The target was an HTH arsR-type domain-containing protein from Ignavibacteria.

Target sequence: MDDNAAFPDLLSKIFADKLNVEILCSLYDKNLCANAISSILNLEINELEQHLEILVQYNILTKIQNDSDVSYYLKEPKVCDSILMLKEALYKSIITKK

Starting binder: MKKLTKKEVRAAAQKILDALRRTQREFIEEKVEEYYEEEGEEISDEEFEELVDEVYDEQMERQPYAFEALYEVFVKLVEANQ

In silico complex, binder last:
Amino acid sequence: MDDNAAFPDLLSKIFADKLNVEILCSLYDKNLCANAISSILNLEINELEQHLEILVQYNILTKIQNDSDVSYYLKEPKVCDSILMLKEALYKSIITKK
Amino acid sequence: MKKLTKKEVRAAAQKILDALRRTQREFIEEKVEEYYEEEGEEISDEEFEELVDEVYDEQMERQPYAFEALYEVFVKLVEANQ
């Protein structure tokens, strides 16, 4: 992790990573723990947690601690709404092709 | 060190949006590849690029409000991180 890069460039790199985008979409209108996100995306938990920590660090996700339970939610839900609409249009376009 | 000007915030937000547009293109490429692999069909490199371009352009035309909303969200995100 290179904290010396300017934060606008770091934010761009976050959204250039398909995995981060998939994580954000998995949190559409819900709070999930890391294990649930790992299950949904079929990701190794340690890799996922690295991404989640970065997303929290840069104010994209909020981490909720309730006793032994840790969950995450989108700090700004409109990010997911817009991304989800783009992904659904993609699936429709490809299906229509064949 | 220094706070970004409004112009710099807008430029940063646009940079993030451009990164997401490239990621969207990567999702399109992945799905086209999956489609042809699952069907057992072949596609030339030229046909692949033309299809990806067509799908990408269609998506950009169908969802202009989505990108406008994302731009505004990214402005807030840049401001929150300075």

All structures and binding outcomes were computed predictions, not laboratory measurements.

## Candidate 1

Changing binder leucine 51 to proline and leucine 77 to valine was predicted to weaken binding greatly. Pro51 lost target Lys97 and may have distorted the binder's second helix. The shorter Val77 kept target Leu11 but no longer reached Phe15, Asn59 or Ile60.

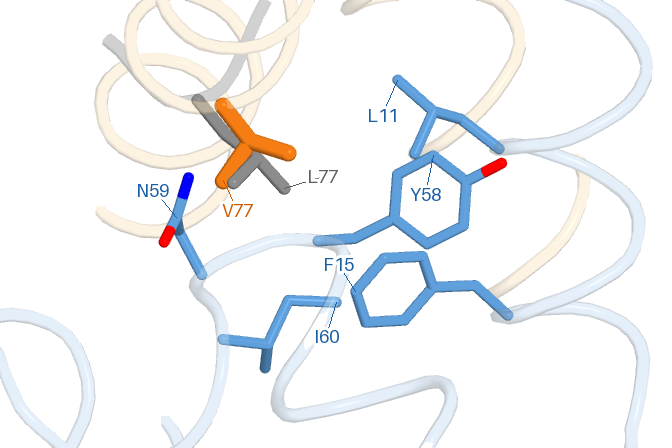
Leucine 77 (gray) to valine (orange), with target Leu11, Phe15, Asn59 and Ile60 (blue). Here and below, any dashes link polar atoms that lie close in one sampled model; the text goes by what most predictions agree on, which may be fewer bonds.

## Candidate 2

Alanine 19 to methionine with valine 55 to isoleucine was strongly disfavored by the calculation. No reliable complex emerged. Ala19, in the binder's first helix, had rested against target Ser12 and Ala16, where methionine may not fit. Val55 had only grazed target Leu90 and Ser93.

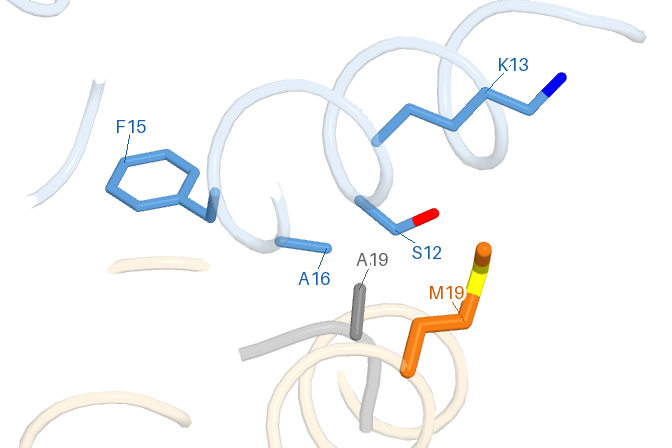
Alanine 19 to methionine, near target Ser12, Phe15 and Ala16.

## Candidate 3

Glutamate 58 to lysine with alanine 66 to glycine came out far behind in the prediction. The binder's placement became uncertain. Glu58 had hydrogen-bonded to target Ser93, and lysine might be repelled by nearby target Lys97. Glycine may have loosened the binder's third helix.

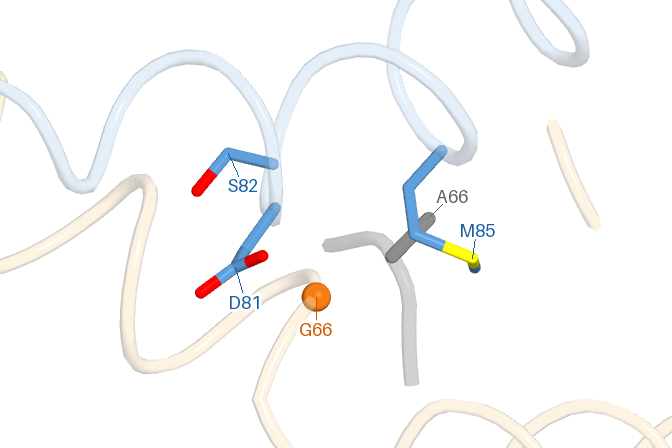
Alanine 66 to glycine, near target Ser82 and Met85.

## Candidate 4

Glutamine 63 to histidine with alanine 69 to aspartate was predicted to strengthen binding and became the baseline. In a binder loop, His63 kept target Leu86 and added Met85, while Asp69 made no consistent contact. Broader packing by the ring may have helped, though neither change was tested alone.

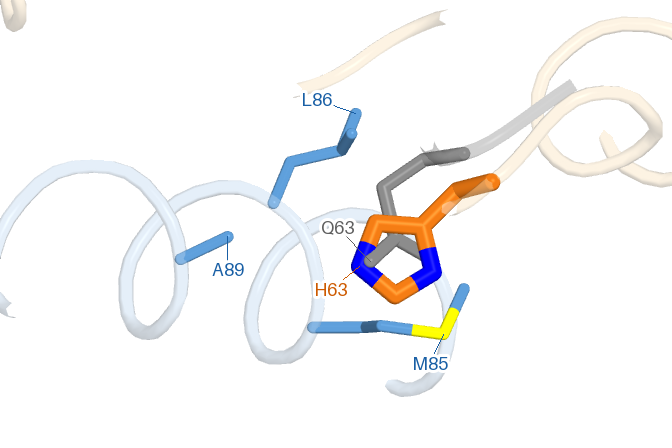
Glutamine 63 to histidine, near target Met85 and Leu86.

## Candidate 5

Glutamate 30 to aspartate with glutamine 59 to lysine gave a large predicted loss. Asp30 preserved the salt bridge to target Lys18. Lys59 kept target Leu90 but lost Ala89 and a hydrogen bond to the Leu86 backbone, possibly part of the cost.

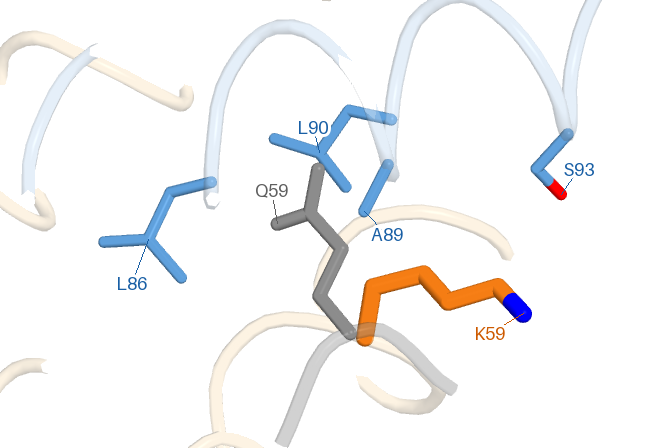
Glutamine 59 to lysine, near target Leu86, Ala89 and Leu90.

## Candidate 6

Threonine 23 to valine with glutamate 54 to aspartate came out ahead in the prediction, and both were carried forward. Val23 gave up hydrogen bonds to the target backbone at Phe15 and Ala16 yet still lay against Lys18 and Val21, now also packing against Ala16. This suggested that a similarly shaped nonpolar group sufficed. Asp54 gained contact with target Lys97, so either change could have contributed.

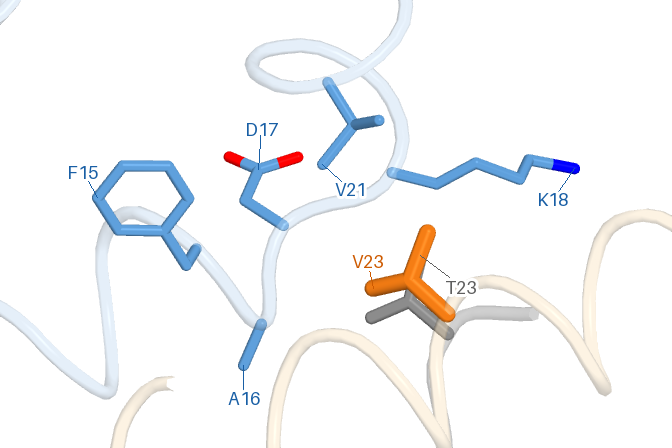
Threonine 23 to valine, near target Ala16, Lys18 and Val21.

## Candidate 7

With valine 23 to alanine and valine 55 to threonine, the design was much less likely to bind, by the model. It had no dependable docked arrangement. Alanine probably underfilled the space beside target Ala16, Lys18 and Val21, while threonine added polarity where Val55 had met target Ser93, Ile94 and Lys97.

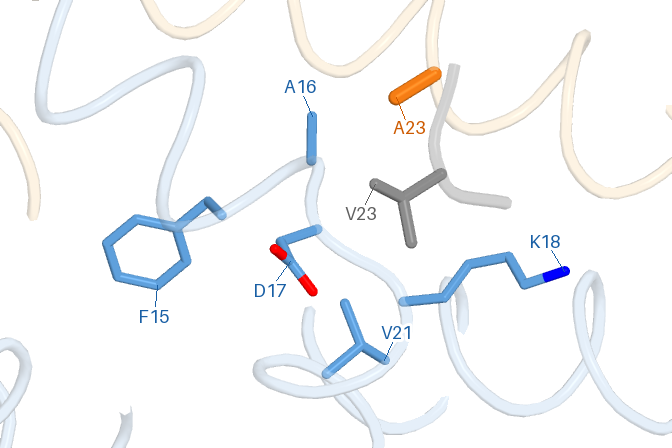
Valine 23 to alanine, near target Ala16, Lys18 and Val21.

## Candidate 8

The calculation strongly disfavored leucine 77 to phenylalanine with valine 78 to threonine. Phe77 lost target Phe15, Thr78 lost target Phe7, and binder Phe27 and Phe67 came away from target Ile83. A rigid ring and a hydroxyl may have fitted this largely nonpolar surface poorly.

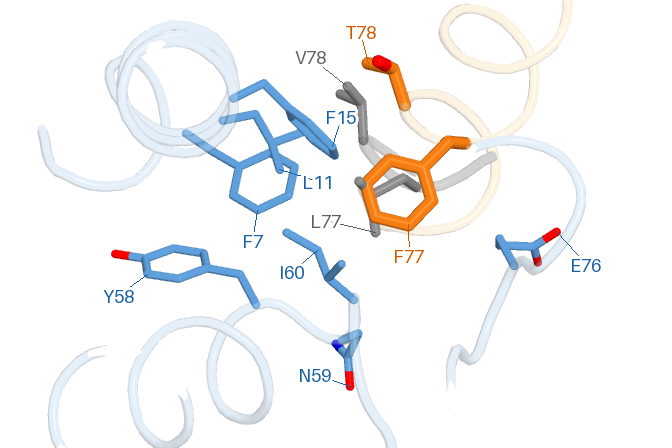
Leucine 77 to phenylalanine and valine 78 to threonine, near target Phe7, Leu11 and Phe15.

## Candidate 9

Lysine 2 to glutamine with isoleucine 28 to methionine was predicted to weaken binding. Gln2 scarcely reached the target. Met28 kept target Leu90 and added Leu86, but binder Lys31 and Val32 lost target Ile94, suggesting that the longer side chain shifted neighboring packing.

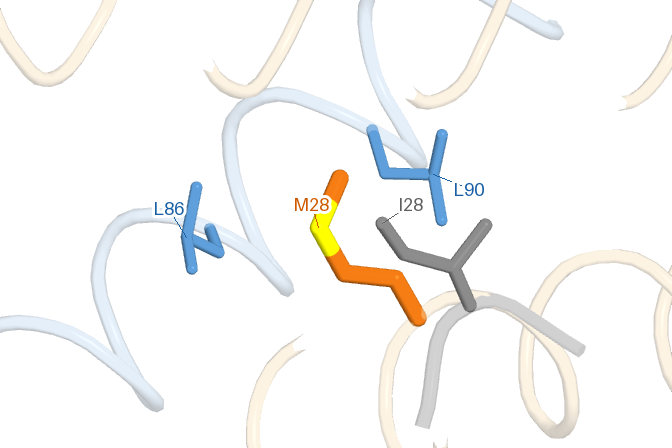
Isoleucine 28 to methionine, near target Leu86 and Leu90.

## Candidate 10

Alanine 66 to leucine with leucine 77 to glutamate produced a large predicted loss. The model could not place the binder reliably. Glutamate would bring charge against target Leu11, Phe15 and Ile60, and leucine might crowd the site where the Ala66 backbone had hydrogen-bonded to target Ser82.

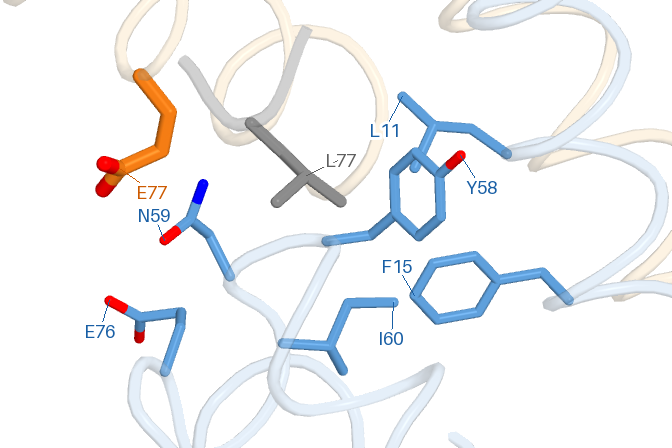
Leucine 77 to glutamate, overlaid on the baseline pose, near target Leu11, Phe15 and Ile60.

## Candidate 11

Lysine 15 to glutamate with glutamate 58 to aspartate was favored by the calculation and became the baseline. Binder position 15 gave up its salt bridge to target Asp9, while Asp58 formed one with target Lys97, which Glu58 had only leaned against. The shorter acid may have positioned its charge better, but its contribution was not isolated.

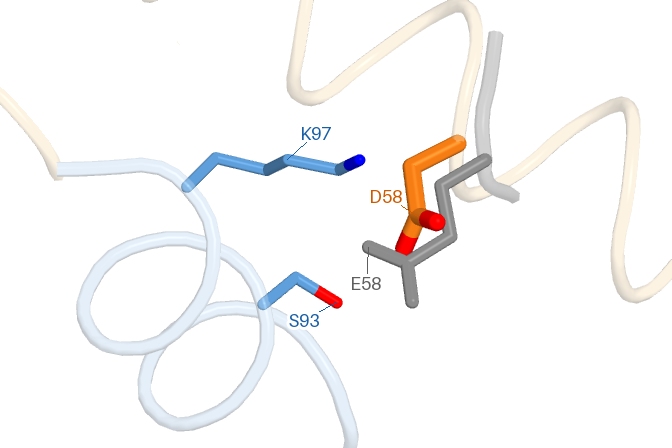
Glutamate 58 to aspartate, near target Ser93 and Lys97.

## Candidate 12

Isoleucine 16 to valine with leucine 51 to tryptophan fell behind in the prediction. Val16 retained target Leu11, Ser12 and Phe15, while Trp51 exchanged target Lys97 for Ile94 and Lys98. Binder Leu4, Ala19 and Tyr35 also lost contacts, suggesting that the altered sizes disturbed the wider fit.

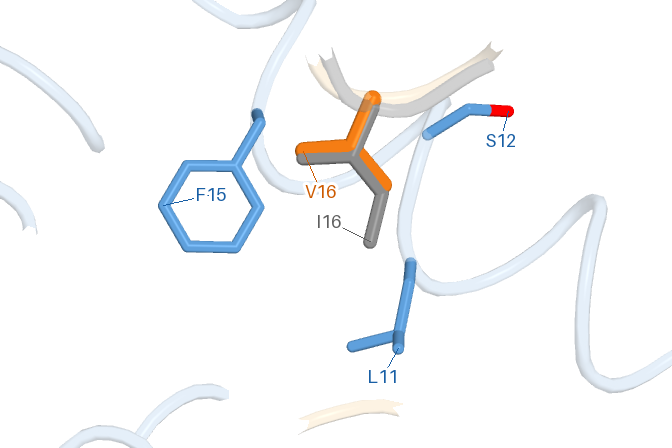
Isoleucine 16 to valine, near target Leu11, Ser12 and Phe15.

## Candidate 13

Alanine 19 to methionine with tyrosine 35 to phenylalanine was predicted to weaken binding sharply. The complex was left poorly defined. Phenylalanine lacked the hydroxyl that probably supplied the hydrogen bond to target Lys98. Both Met19 candidates fared alike, consistent with crowding near target Ala16.

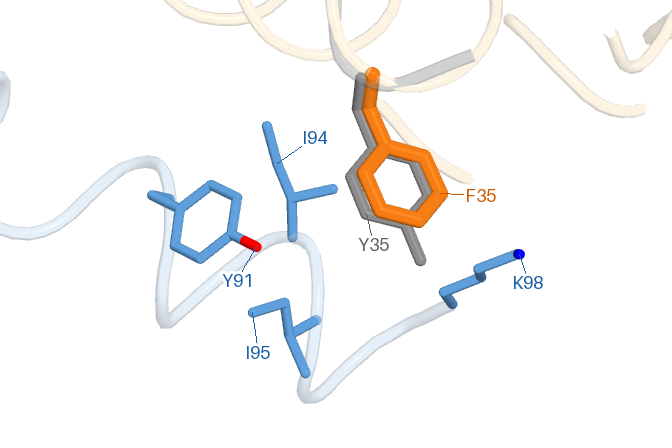
Tyrosine 35 to phenylalanine, overlaid on the baseline pose, near target Tyr91, Ile94 and Lys98.

## Candidate 14

Glutamate 30 to arginine with valine 55 to proline made binding far less likely, by the model. No trustworthy arrangement was found. Arginine reversed the charge that had paired with target Lys18, and proline probably disrupted the binder helix facing target Ser93, Ile94 and Lys97.

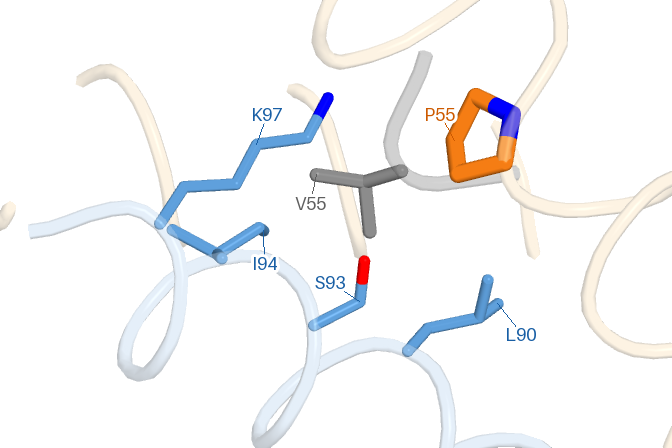
Valine 55 to proline, near target Ser93, Ile94 and Lys97.

## Candidate 15

Leucine 70 to asparagine with valine 73 to tyrosine led to a large predicted loss. Leu70 had packed against target Val79, which polar Asn70 only brushed. Tyr73 traded target Lys78 for Glu76 and Val79, and its bulk may have unsettled the binder's third helix.

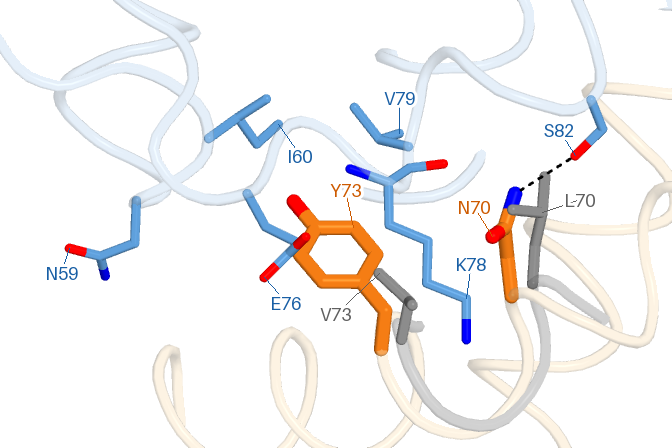
Leucine 70 to asparagine and valine 73 to tyrosine, near target Glu76, Lys78 and Val79.

## Candidate 16

Lysine 31 to glycine with aspartate 58 to glutamate left predicted binding essentially unchanged, and the baseline stood. Gly31 largely withdrew from target Leu90 and Ile94. Glu58 swapped the salt bridge with target Lys97 for a hydrogen bond to Ser93. The lost interactions were perhaps dispensable, or the effects offset each other.

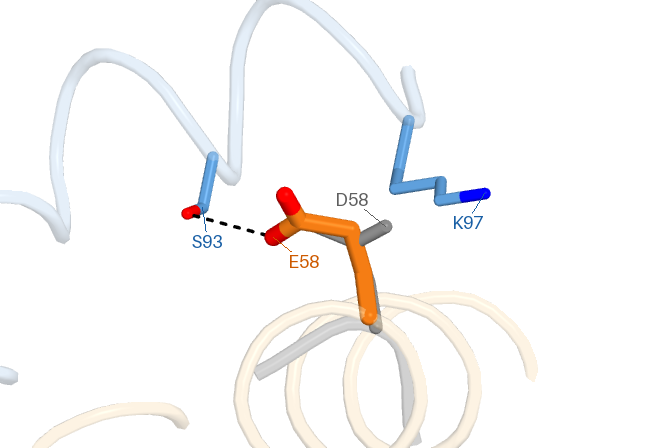
Aspartate 58 to glutamate, near target Ser93 and Lys97.

## Final design

Candidate 11 was the best overall and came out far ahead of the start in the prediction. It had acquired Glu15, Val23, Asp54, Asp58, His63 and Asp69.

Final binder: MKKLTKKEVRAAAQEILDALRRVQREFIEEKVEEYYEEEGEEISDEEFEELVDDVYDDQMERHPYAFEDLYEVFVKLVEANQ

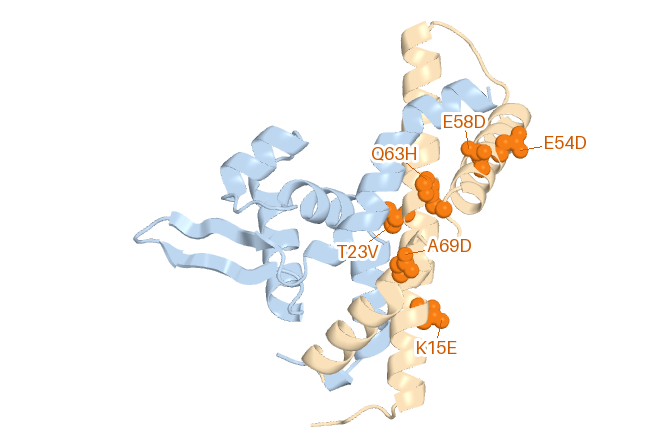
The final complex, with the target pale blue, the binder pale orange and changed side chains as orange spheres.

The predictions favored closely fitted nonpolar side chains at the center of the interface: Ile16 and Leu77 against target Leu11 and Phe15, small Ala19 and Val23 around target Ala16, and Leu70 on target Val79. Along the target's last helix, binder Phe27, Ile28, Val55, His63 and Phe67 covered the stretch from Ile83 to Ile94.

Around this core, the favored designs placed acids beside target lysines, with Glu30 at Lys18 and Asp54 and Asp58 at Lys97. They also held hydrogen bonds from binder Tyr35, Gln59 and Asn81 to target Lys98, the Leu86 backbone and Asn59, respectively.

Because changes came in pairs, preferences at single positions remained inferences. The calculation generally disfavored designs with proline in a helix, bulk at position 19, any tested replacement of Leu77, polar groups at nonpolar contacts, or positive charge at positions 30, 58 and 59.